User: The target is a chemotaxis protein from Cereibacter: MTAQDEMALREVLMRLATRLDRLAAVSLAIEDAVGRNIARAGALGRDAETLQKLDDLVQSLAGLGAYAAALADRVDAHQVIDTRDAKKVVQQRSLLGTLTDIEHDDVDSGIADFF

The starting antibody Fv is: VH: EVQLVQSGAEVKKPGASVKVSCKASGYTISFYALYWVRQAPGQGLEWIGEIASFFDTTNFNEKFKSRATLTVDTSTSTAYLELSSLRSEDTAVYYCARDYGADYWGQGTLVTVSS VL: DIQMTQSPSSLSASVGDRVTITCKASQNVLYRLAWFQQKPGKAPKGLIRSATTLASGVPSRFSGSGSGTDFTLTISSLQPEDFATYYCQQPLLPPHTFGQGTKVEIK

Where do they meet?

Reply: The site is mostly helical, and residues are numbered sequentially along each chain. VH aromatics cover target R22 to I30 and reach a loop around target F114. VL meets acidic target E31, D32 and D55, and a nonpolar patch around target L44. All structures and outcomes here are predictions, with no measured affinities behind them. Each variant is compared with the parent sequence, the best design so far.

User: What do VH F31H and VL L30F do together?

Reply: The variant scores below the parent sequence. In CDR-H1, H31 gains a hydrogen bond to target R22 but loses target F114, and neighboring VH T28 and S30 lose their hydrogen bonds. In CDR-L1, F30 trades target L44 for I38. Either change could be responsible.

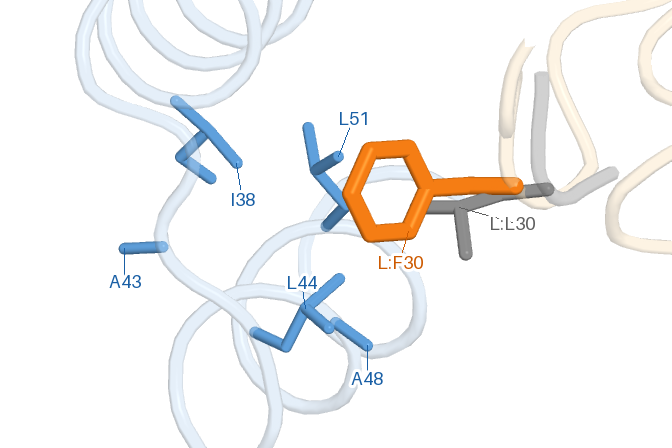
VL L30F, with the old side chain gray, the new one orange, and target I38, A43, L44, A48 and L51 blue. Throughout, dashed lines are the polar contacts of just the one model drawn; a bond that most other predictions lack is treated as absent in the text.

User: And VL L30K alone?

Reply: It scores far below the parent sequence. The leucine rests against target L44, A48 and L51, whereas the lysine variant has no reliable placement. A charge probably suits this nonpolar patch poorly.

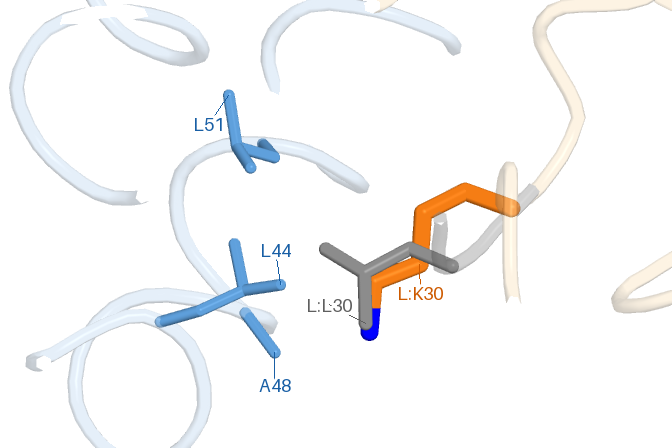
VL L30K beside target L44, A48 and L51.

User: What about VL L30G with VL R32V?

Reply: The pair is computed to be strongly unfavorable, and its binding geometry is uncertain. Glycine removes the leucine's nonpolar surface, while valine cannot replace the arginine's salt bridges to target E31 and D32. Their costs cannot be separated.

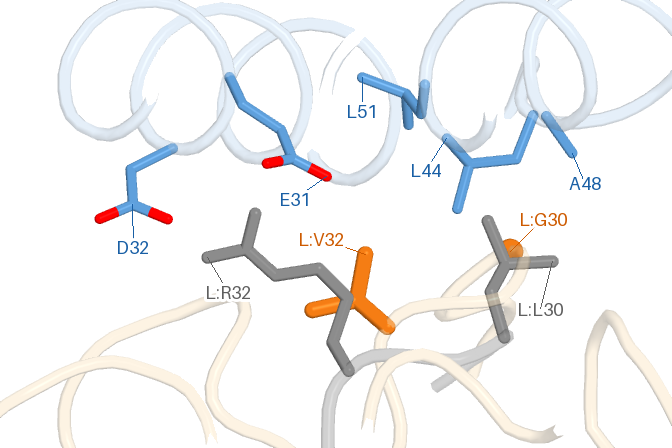
VL R32V and L30G with target E31, D32, L44, A48 and L51.

User: How does VL N28W fare?

Reply: It scores far below the parent sequence. This CDR-L1 asparagine only grazes target L44, and tryptophan yields no dependable complex. The ring may be too bulky, but the contacts do not explain so large a drop.

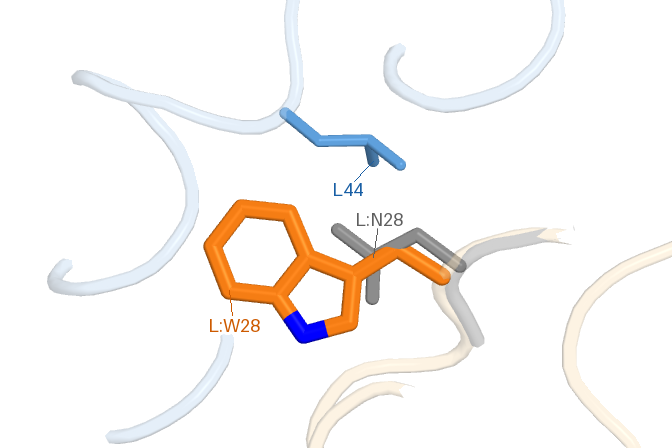
VL N28W near target L44.

User: What happens with VH F54D?

Reply: This CDR-H2 change is computed to be very unfavorable. Phenylalanine lies against target V26, I111 and F114. Aspartate instead forms a salt bridge with target R22, the Fv shifts, and several CDR-H1 contacts disappear. The charge pair apparently cannot make up for the lost hydrophobic packing.

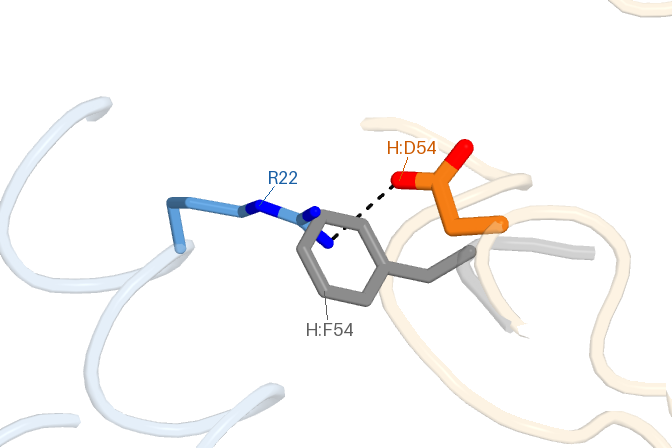
VH F54D near target R22, with the old binder laid onto the new pose.

User: And VH F54L with VL R49K?

Reply: Together they score far below the parent sequence, with no trustworthy placement. Leucine stays nonpolar but lacks the ring that meets target V26, I111 and F114. The framework arginine only brushes target L28 and V58, though its replacement may also matter.

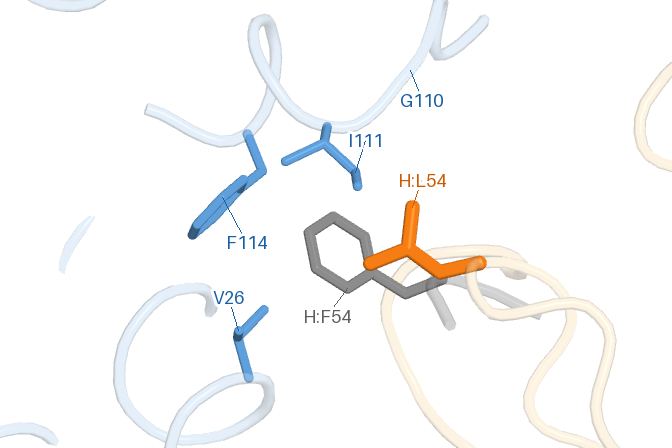
VH F54L laid onto the earlier design's pose, with target V26, G110, I111 and F114.

User: What does VL L92S do?

Reply: It is computed to be strongly unfavorable. This CDR-L3 leucine covers target G35, A39 and L44, and the serine variant cannot be positioned with confidence. Glycine and alanine leave room on a helix surface that a small polar side chain probably cannot fill.

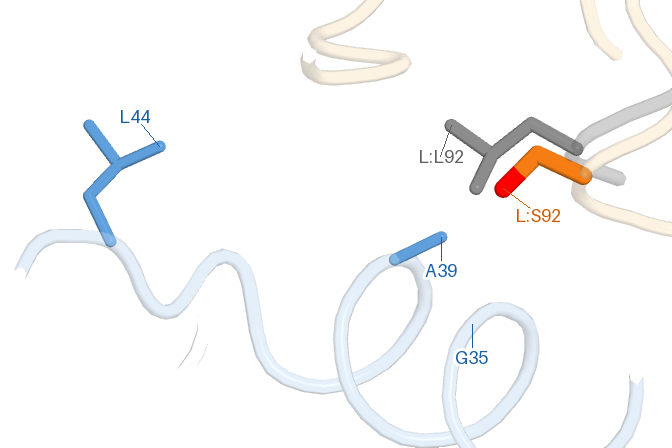
VL L92S with target G35, A39 and L44.

User: How about VH N59D?

Reply: The variant scores below the parent sequence. In CDR-H2, asparagine leans on target R36, which aspartate hardly reaches despite its opposite charge. The salt bridge from VH E50 to that arginine also disappears, along with CDR-H1 hydrogen bonds. An acid placed near a base need not pair with it.

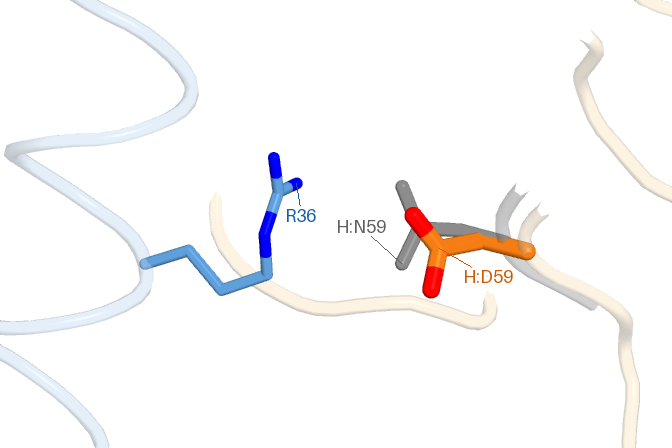
VH N59D near target R36.

User: And VH D99F?

Reply: That change is computed to be highly unfavorable. The CDR-H3 aspartate sits close to target D32, and phenylalanine would remove that repulsion, yet no reliable complex emerges. The ring may not fit, or the acid may support the loop's shape.

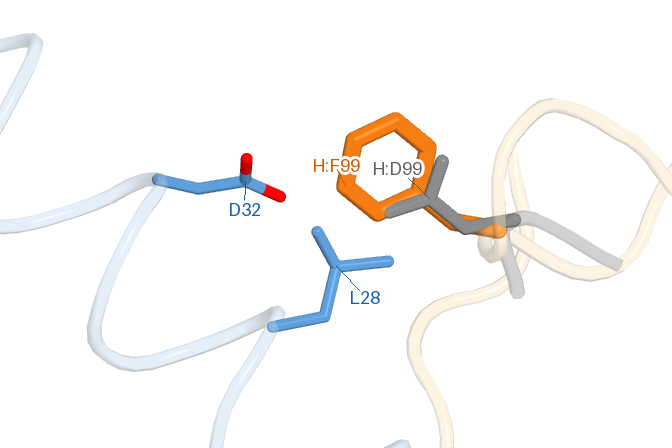
VH D99F laid onto the earlier design's pose, with target L28 and D32.

User: What about VL T53N with VL P91S?

Reply: This variant scores above the parent sequence, and both changes are carried forward. In CDR-L2, asparagine keeps the hydrogen bond to target Q59 without threonine's packing. In CDR-L3, proline skims target D32, while serine makes no lasting contact. VL N28 also settles against target L44. These small differences do not clearly explain the gain, and neither change can be credited alone.

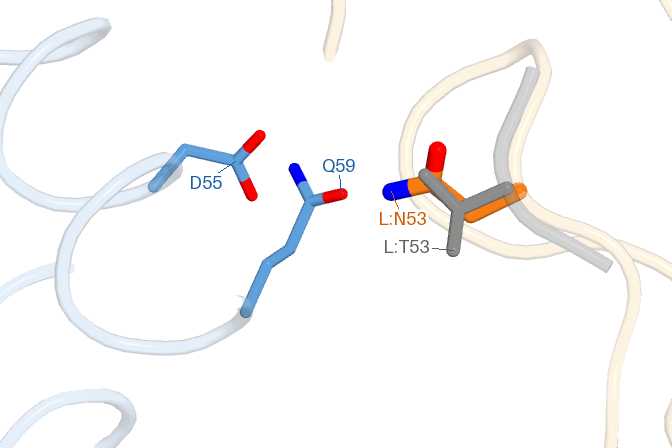
VL T53N with target D55 and Q59.

User: How does VL Y31Q fare?

Reply: It scores far below the new parent sequence. This CDR-L1 tyrosine hydrogen-bonds to target E31 and the backbone of target L51, while lying against both and target Q52 and D55. With glutamine, the placement is uncertain. An amide can form hydrogen bonds too, so the ring's reach and broad face probably matter.

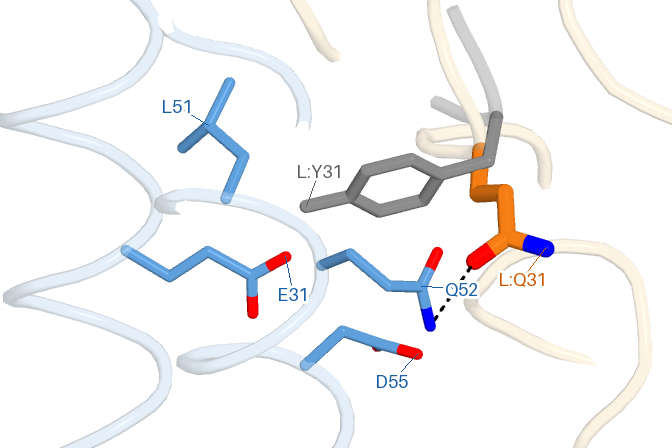
VL Y31Q with target E31, L51, Q52 and D55.

User: And VL R32K?

Reply: The change is computed to be favorable and joins the parent sequence. Lysine keeps the salt bridges to target E31 and D32 without arginine's packing against them. Elsewhere, VH E50 no longer sits close to like-charged target D32, and VH F54 gains target D113. A slimmer cation may let the interface settle more comfortably.

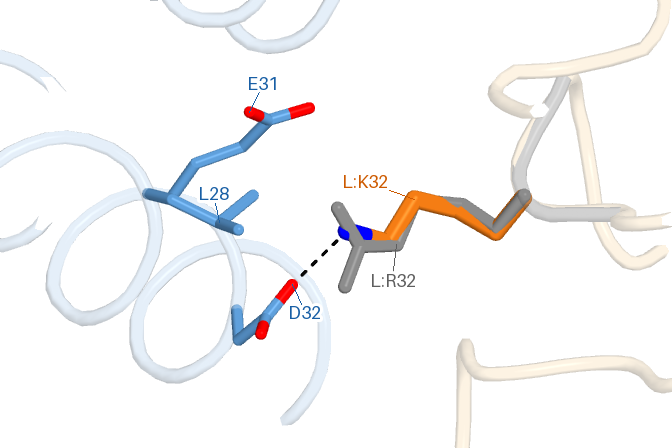
VL R32K with target L28, E31 and D32.

User: What does VH F55Y do?

Reply: It scores below the parent sequence. The CDR-H2 phenylalanine touches target V26, A29 and I30, of which tyrosine keeps only A29. VH Y32 and Y100 gain some packing, but VH T28 and E50 lose their links to target R22 and R36. The hydroxyl seems ill suited to this nonpolar surface.

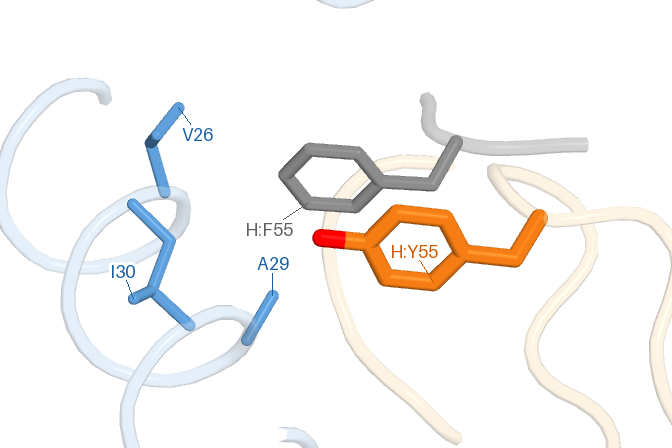
VH F55Y with target V26, A29 and I30.

User: What about VH D99E?

Reply: It scores about level with the parent sequence, which keeps aspartate. Either acid sits near target D32, so the extra length leaves the charge arrangement much the same.

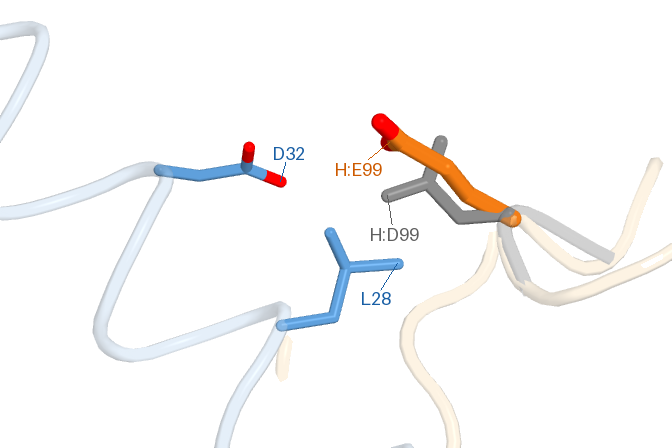
VH D99E with target L28 and D32.

User: And VH F54T?

Reply: Threonine is computed to be unfavorable. It touches target A29 in place of the ring's contacts with target V26, A112, D113 and F114. VL R49 gains a salt bridge to target D55, while VH E50 loses its own to target R36. Together with the aspartate and leucine variants, this suggests that a large ring best spans the target's helix and loop.

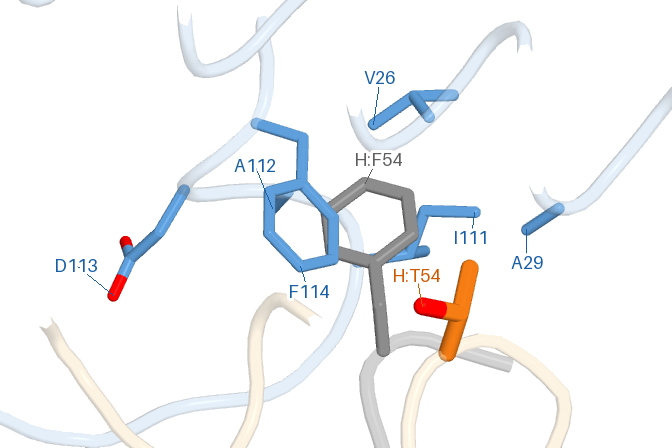
VH F54T with target V26, A29, I111, A112, D113 and F114.

User: What happens with VH Y32L and VH F55L?

Reply: The pair scores far below the parent sequence. VH L32 keeps target A25 but loses tyrosine's hydrogen bond to target D21 and its packing against D21 and R22. VH L55 retains target A29 while losing V26 and I30. Both leucines cover less than the rings, so both may contribute.

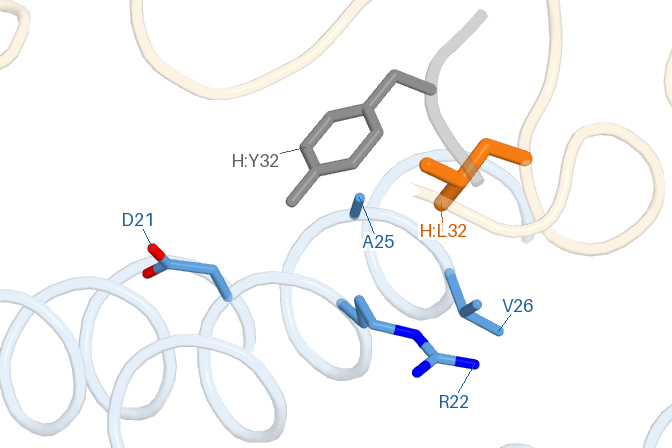
VH Y32L with target D21, R22, A25 and V26.

User: How about VH N59L with VL L93F?

Reply: The combination is computed to be unfavorable. VH L59 sits more snugly against target R36 than asparagine does, but VL F93 keeps only A39 of the target R36, A39 and R40 surface that leucine covers. VH E50 also loses its salt bridge and again lies near target D32. Neither change is isolated.

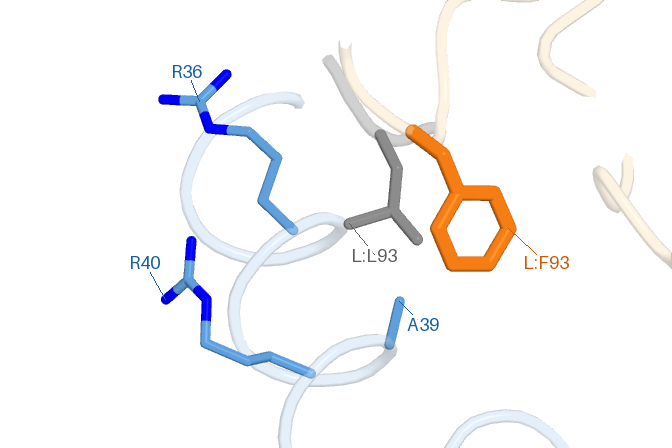
VL L93F with target R36, A39 and R40.

User: And VH S30D with VL S50I?

Reply: This variant scores below the parent sequence. VH S30 hydrogen-bonds to target D108, whereas aspartate makes no stable contact, perhaps through repulsion. VL I50 replaces a hydrogen bond to target D55 with packing, although VL R49 gains a salt bridge there. Either lost hydroxyl could matter.

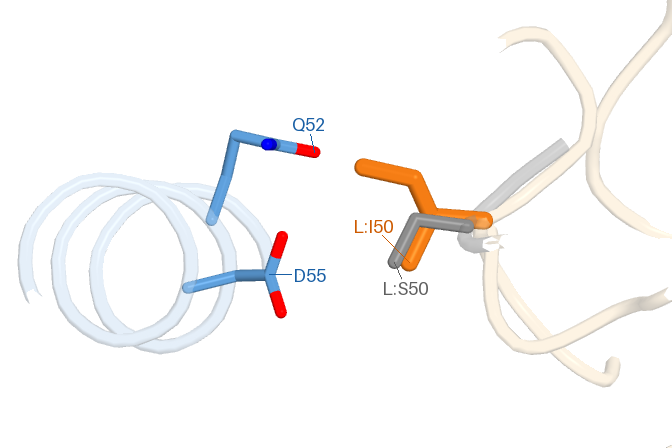
VL S50I with target Q52 and D55.

User: Which design is best overall?

Reply: The one carrying VL R32K, T53N and P91S, with VH unchanged. It scores above the start, and its interface is predicted with confidence: VH: EVQLVQSGAEVKKPGASVKVSCKASGYTISFYALYWVRQAPGQGLEWIGEIASFFDTTNFNEKFKSRATLTVDTSTSTAYLELSSLRSEDTAVYYCARDYGADYWGQGTLVTVSS VL: DIQMTQSPSSLSASVGDRVTITCKASQNVLYKLAWFQQKPGKAPKGLIRSATNLASGVPSRFSGSGSGTDFTLTISSLQPEDFATYYCQQSLLPPHTFGQGTKVEIK

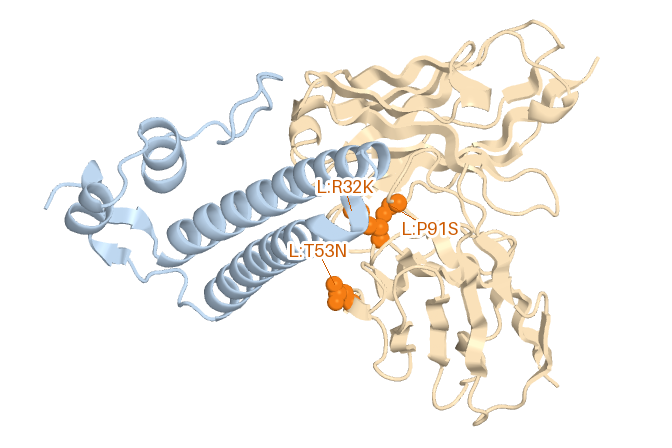
The final complex, with the target pale blue, the binder pale orange and the changed side chains as orange spheres.

User: What does this target want from a binder?

Reply: The predictions favor aromatic coverage by VH, with phenylalanines at 54 and 55 against the target's V26 region and adjoining loop. VH F31, Y32 and Y100 extend that surface, though their individual contributions are not isolated.

In VL, they favor tyrosine at 31 between target E31 and L51, and lysine over arginine at 32 facing target E31 and D32. Leucines at VL 30 and 92 suit the patch around target L44. Evidence from paired changes also supports VL N53 with S91, VL L93, and serines at VH 30 and VL 50 facing target acids.

They disfavor charged or polar groups on the nonpolar patches, smaller replacements for the interface rings, an acid at VH 59, and bulky aromatics at VL 28 or VH 99.